Variants of a minibinder against a bacterial CoA-binding domain-containing protein

The starting design was a 72-residue helical minibinder set against a bacterial CoA-binding domain-containing protein. The structures and binding effects described here, however plausible, were computed and not measured.

Target sequence: MPILETDKEIKKVLYESKNVAVVGISKNPSRPSYFVSEVLKRCGYKLFFVNPKYAGEKILGEKVYKSLLDIEEDIDVVDVFRRPADVKFTAEDAVKKGFKTFWFQPGTYNEEVAKELDKKGYNVVVNKCMKVECARLKK

Starting binder sequence: NLTKDELLNLLIRVLMSHDDGPTEEARAVYRFILRYFKKHGKISEEDAEYFERNFGNKQAHYEFFKHIDRLQ

Here is the predicted structure of the unmutated complex.
């Protein structure tokens, strides 16, 4: 399995990363993509929001991009808040854009996509909340 | 014994399944979490009734997430 599993591996991603693309951002504060992102900003990450439904709007003070491909900055972590069936499209765009770690939030895991990303040499984190890991391991 | 982190991850999974409205699976997981907390004295009977009665209400789910997040 291509999964980063140990606290040491996860901690390394958390400390070495700066730019996080949040794919599937919602403007509803009650949705996980919103309240997790709120905490990630306090963890010190620069967030790049992706959702074609809200492209051009601002959420949590940040512009929303239509696609990962529209982001000019390098992306360290792709933090995914999408249904498992839709994640492959996110992964395809991420590979074209370039990134280091693909992070499956709880309820978003797609085994086929994870195996493909691992085969290509990307780091994969599965079924963990990045907010939870930041609180647990970074501070 | 389930950790706070495991419970938070479980709740996030439930909330992610709600895009199209509540499902039987999501309801069952939500009820399991509430029963677990009642059994272990982590939530009052009154609060548990409130959260269960309001299953499907996104604001109530967010309040429950915040409740779990405050636990030790």

The binder met the target mainly through helices 1 and 4. Along helix 1, Asp5 formed a salt bridge with target Arg136 and, like Leu8, rested against target Val132. Binder Asn9 hydrogen-bonded to the backbone of target Cys129, while binder Ile12, Arg13, Leu15 and Met16 covered a largely nonpolar patch made of target Pro32, Phe35, Phe81 and Pro106. In the following loop, Asp19 and Asp20 paired with target Arg31 and Arg83, respectively. On helix 4, Lys58 lay near target Arg31, binder Tyr62 and Phe65 met target Phe35, and binder Asp69 paired with target Lys131.

The first mutant combined Leu15Pro and Gln59Tyr, and it came out behind the start in the prediction. Binder Leu15 had lain against target Pro32 and Phe35 and made a backbone hydrogen bond to target Arg31, whereas Gln59 on helix 4 had only grazed target Ser30. The mutant could not be placed reliably. Proline may have distorted helix 1, but its effect could not be separated from the tyrosine's.

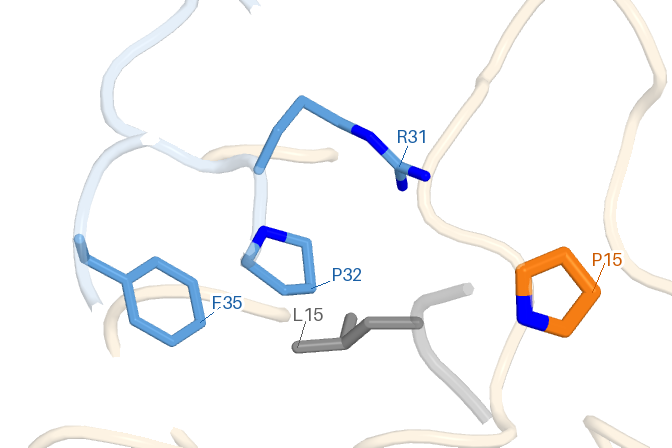
Leu15Pro laid onto the earlier pose, with the old side chain gray, the new one orange, and target Arg31, Pro32 and Phe35 blue. The close-ups each come from a single predicted structure, whose polar contacts are dashed; the discussion ignores those that don't recur across predictions.

Met16Tyr was predicted to impair binding. The methionine had reached from helix 1 to target Pro32 and Phe81, and no dependable arrangement emerged for the tyrosine. A flexible, nonpolar chain probably fitted between those rings more easily than a rigid phenol.

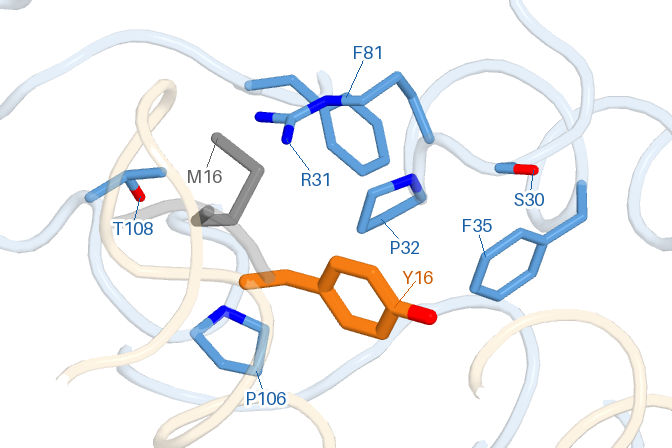
Met16Tyr among target residues including Pro32, Phe35, Phe81 and Pro106.

With Arg13Leu, the design was expected to be a weaker binder. Binder Arg13 had leaned on target Pro106, and the mutant's position was uncertain. The short, branched leucine may have lacked the reach to replace that contact.

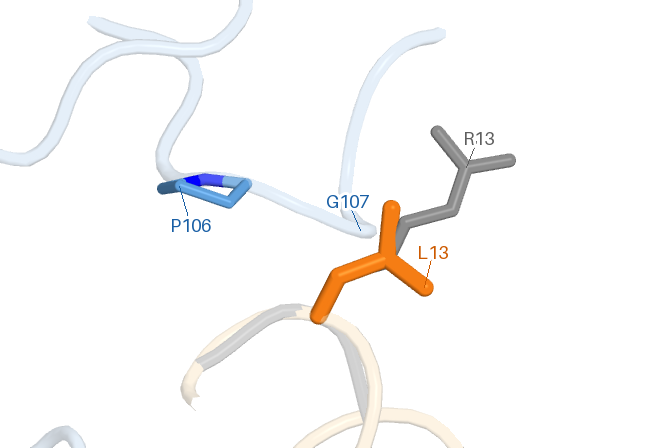
Arg13Leu beside target Pro106 and Gly107.

Leu15Met was predicted to improve binding and became the running best. Binder Met15 kept the backbone hydrogen bond to target Arg31 and the contact with target Pro32, though not with Phe35. Nearby, binder Arg13 and Met16 picked up target Gly107, and Met16 also reached target Arg82. Earlier in the helix, the Asp5 salt bridge, the Leu8 contact and the Asn9 hydrogen bond were lost. The unbranched side chain may have let the helix settle differently, but this mixed exchange did not clearly explain the gain.

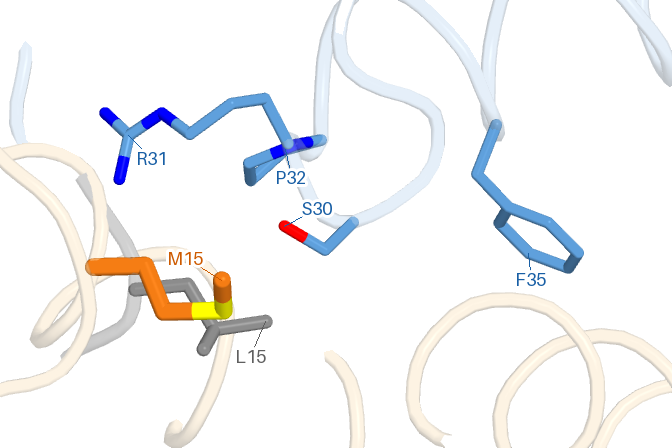
Leu15Met with target Ser30, Arg31, Pro32 and Phe35.

Adding Lys58Leu made the design far more likely to bind, by the model, and the edit was carried forward with Leu15Met. This helix 4 lysine had touched target Asn28 in the running best, and in the start it had sat close to the like charge of target Arg31. Leucine lay directly against that arginine, suggesting that an uncharged side chain could approach it without repulsion. The interactions of binder Asp5, Leu8 and Asn9 returned, while Met15 lost its backbone hydrogen bond and Met16 gave up target Arg82 and Gly107.

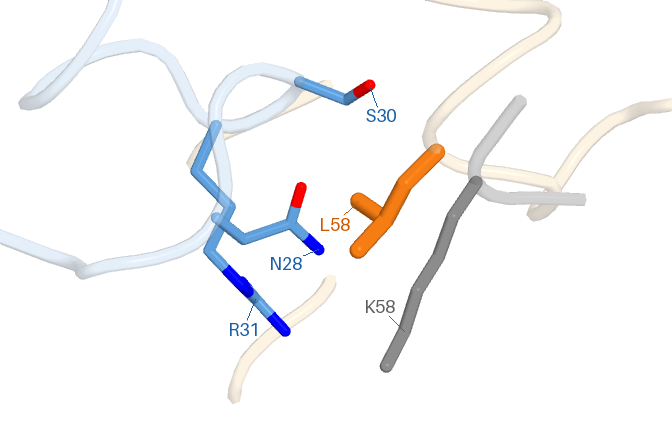
Lys58Leu near target Asn28, Ser30 and Arg31, with the old binder laid onto the new pose.

Asn9Gln together with Gln59Ile fell far behind the running best in the prediction. Binder Asn9 had touched target Pro106 and bonded to the backbone of target Cys129, while binder Gln59 had only brushed target Ser30. No trustworthy complex was obtained. Glutamine's extra methylene could have pushed the amide out of hydrogen-bonding position, although the isoleucine may also have contributed.

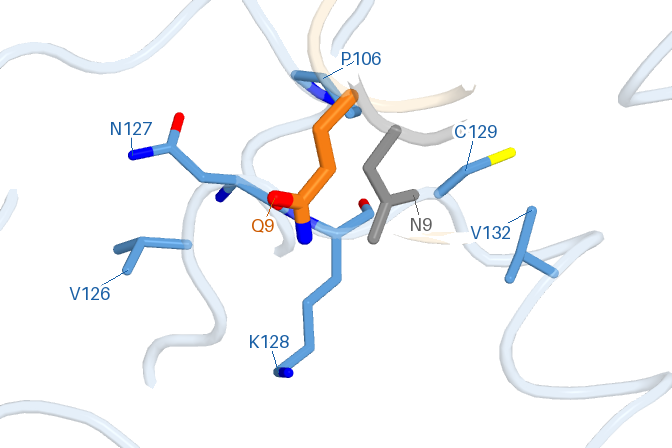
Asn9Gln laid onto the earlier pose, with target residues including Pro106, Lys128 and Cys129.

The mutant carrying Arg13Leu and Asp69Ala was expected to be a much weaker binder. Binder Arg13 had covered target Pro106 and Gly107, and Asp69 on helix 4 had formed a salt bridge with target Lys131, which alanine cannot do. The new contacts could not be assigned with confidence. Leucine at position 13 had already been unfavorable alone in the starting design, so the alanine's share of the loss remained unknown.

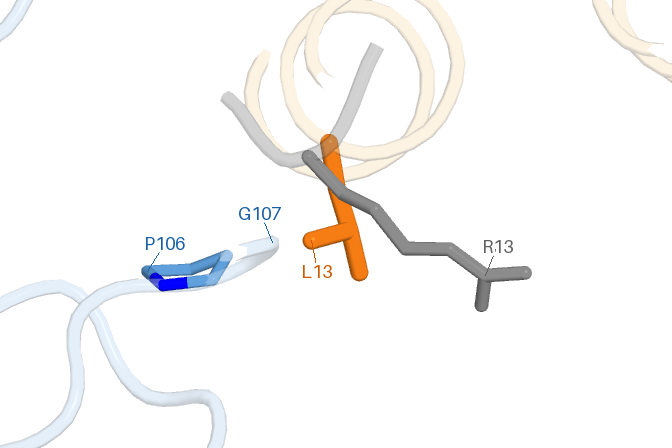
Arg13Leu laid onto the earlier pose, next to target Pro106 and Gly107.

Asp5Ser with Arg13Trp came out ahead in the prediction, and both edits joined Met15 and Leu58 in the running best. Binder Ser5 gave up the salt bridge to target Arg136 and only skimmed that residue and target Val132. Binder Trp13 covered target Pro106 and Gly107, as the arginine had. A broad indole ring plausibly suited the proline ring and the exposed glycine backbone, but neither edit was tried alone. The salt bridge at position 5 was at least dispensable in this combination.

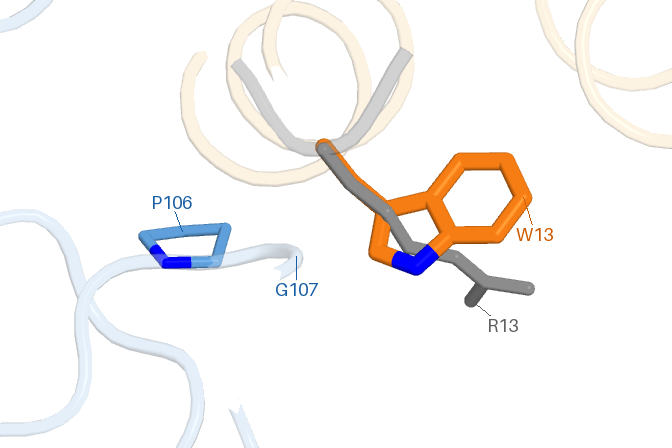
Arg13Trp with target Pro106 and Gly107.

Leu58Pro and Phe65Asp, both on helix 4, were together predicted to impair binding severely. Binder Pro58 lost the leucine's contact with target Arg31 and scarcely reached target Ser30. Binder Phe65 had rested on target Phe35 and Lys131; the aspartate still touched the former and made a salt bridge to the latter, while binder Asp69 lost its own bridge to that lysine. Binder Met15 regained its backbone hydrogen bond. The mutant thus seemed to trade one ion pair for another while shedding nonpolar surface and putting a proline in a helix.

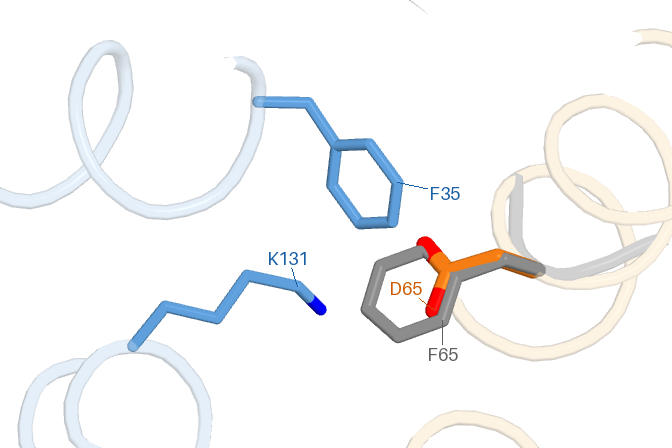
Phe65Asp beside target Phe35 and Lys131.

Leu58His came out about level in the prediction, so leucine stayed. Histidine lay against target Arg31 just as leucine had, and binder Met15 recovered its backbone hydrogen bond to that arginine. Since histidine is mostly neutral at physiological pH, the tie suggested that avoiding a positive charge mattered more here than having an aliphatic side chain.

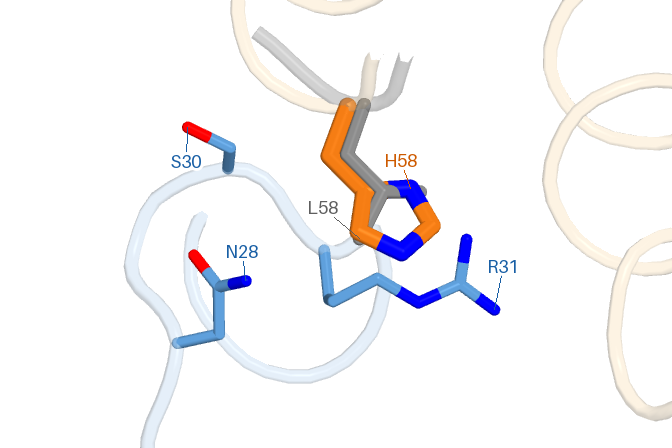
Leu58His with target Asn28, Ser30 and Arg31.

By the model, Met16Tyr plus Asp20Glu left the design far less likely to bind. Binder Tyr16 kept target Phe81 but exchanged target Pro32 for Thr108. In the binder's loop, Glu20 hardly met target Arg83, where aspartate had formed a salt bridge, so conserving the charge did not conserve the pairing. Binder Ile12 also lost target Phe35, and binder Phe65 lost target Lys131. The larger side chains may have shifted the whole interface, with neither clearly responsible alone.

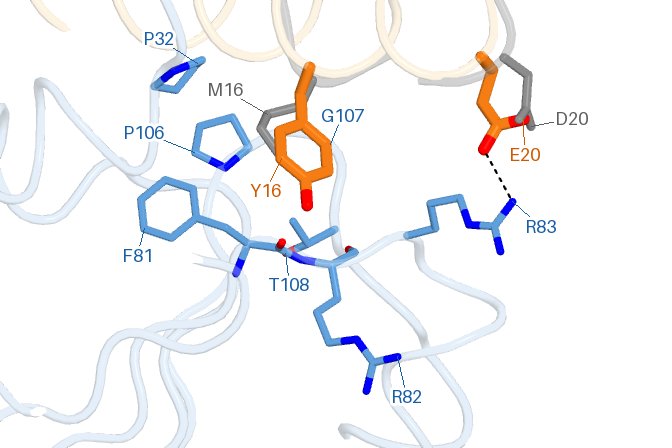
Met16Tyr and Asp20Glu among target residues including Pro32, Phe81, Arg83 and Thr108.

The pairing of Ile12Arg and Asp19Gln was expected to give a far weaker binder. Binder Ile12 had sat among target Pro32, Phe35 and Pro106, and binder Asp19 had paired with target Arg31. The mutant had no well-defined placement. It presumably suffered from bringing a charge into the nonpolar center, from losing the loop's ion pair, or from both.

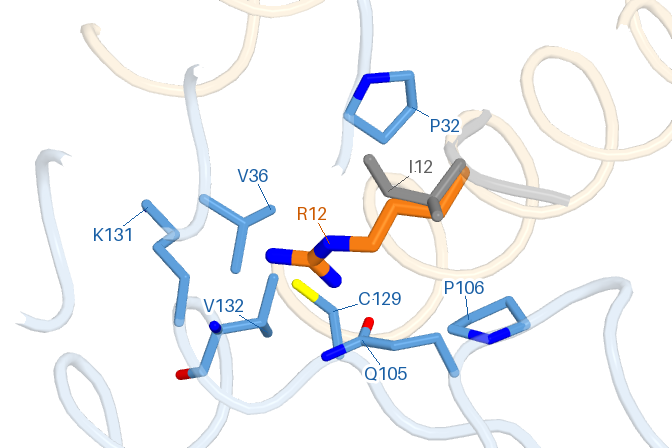
Ile12Arg laid onto the earlier pose, with target residues including Pro32, Val36, Pro106 and Cys129.

Asp69Glu came out behind the running best in the prediction. Both acids formed the salt bridge from helix 4 to target Lys131, so the contacts did not explain the difference.

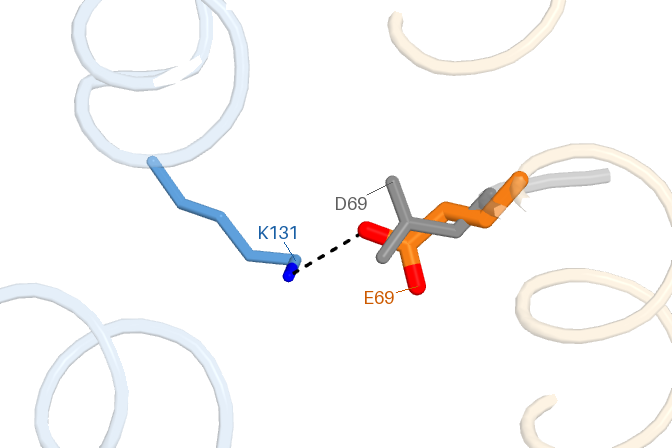
Asp69Glu with target Lys131.

Ile12Asn was predicted to impair binding greatly. Where isoleucine had touched target Pro32, Phe35 and Pro106, asparagine retained only Pro106, and binder Phe65 lost its contact with target Lys131. This single edit isolated position 12 and suggested that the middle of helix 1 needed a hydrophobic side chain. An amide there would give up water for surroundings with few hydrogen-bond partners.

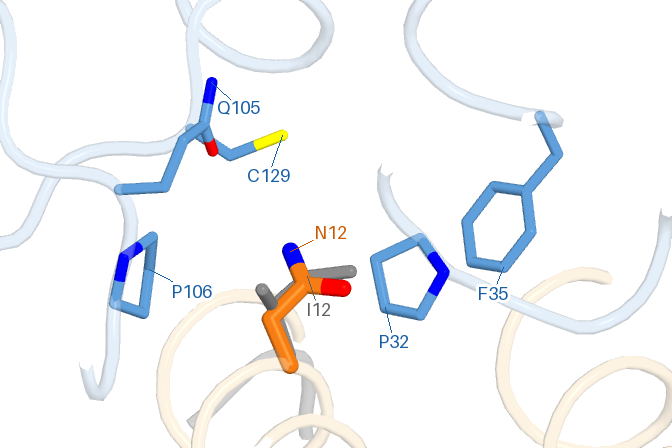
Ile12Asn with target Pro32, Phe35, Gln105, Pro106 and Cys129.

Met15Leu, which restored the starting residue, made the design less likely to bind, by the model. In this background both side chains contacted target Pro32 and Phe35, leaving the cause unclear. The result did agree with the earlier edit in the opposite direction, and methionine's flexibility may have allowed a closer fit.

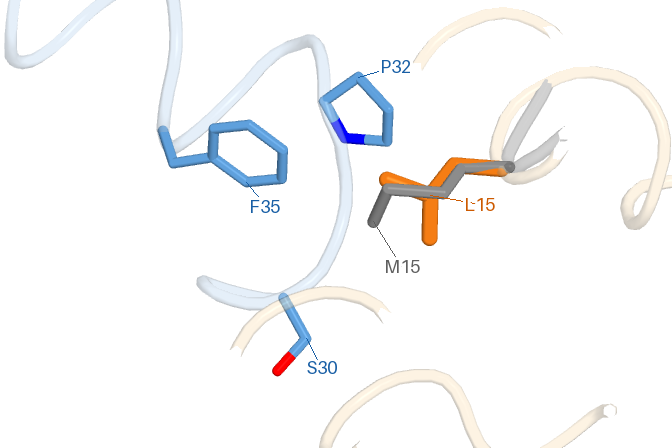
Met15Leu beside target Ser30, Pro32 and Phe35.

With Asn9Tyr, the mutant was expected to be a much weaker binder. Binder Asn9 had fitted against target Pro106 while hydrogen-bonding to the backbone of target Cys129, and the tyrosine version could not be positioned with any certainty. A bulky ring probably could not reproduce that short-range bond, a reading also consistent with the mutant that carried glutamine here.

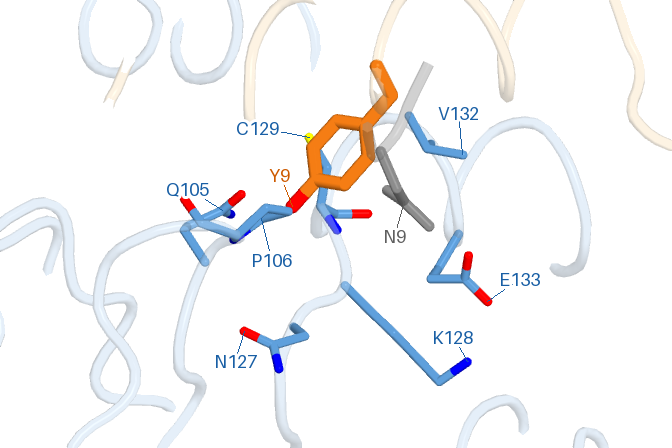
Asn9Tyr laid onto the earlier pose, with target residues including Pro106, Cys129 and Val132.

The best design overall carried Asp5Ser, Arg13Trp, Leu15Met and Lys58Leu. It came out far ahead of the start in the prediction, and its interface was modelled with confidence.

Final binder sequence: NLTKSELLNLLIWVMMSHDDGPTEEARAVYRFILRYFKKHGKISEEDAEYFERNFGNLQAHYEFFKHIDRLQ

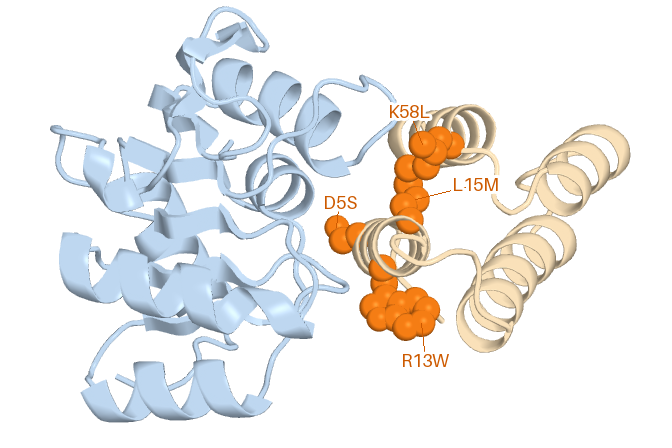
The whole final complex, with the target pale blue, the binder pale orange and the side chains that differ from the start as orange spheres.

Against this target, the predictions favored a helix 1 that covered the patch of target Pro32, Phe35, Phe81 and Pro106 with a hydrophobic Ile12 and flexible methionines at 15 and 16. They also favored the small amide of binder Asn9 at the backbone of target Cys129. Tryptophan at binder position 13, over target Pro106 and Gly107, was preferred in combination with serine at 5. On helix 4, the clearest preference was for an uncharged residue at 58, leucine or histidine, beside target Arg31.

The best design also kept its aromatic Tyr62 and Phe65 against target Phe35, and its short acids at 19, 20 and 69 against target Arg31, Arg83 and Lys131. Of these binder positions only 69 was edited alone, with aspartate preferred to glutamate. The predictions argued against a polar residue at 12, tyrosine at 9 or 16, leucine at 13 or 15, and lysine at 58. Proline in either contact helix also looked unfavorable, though it was only tried alongside other edits.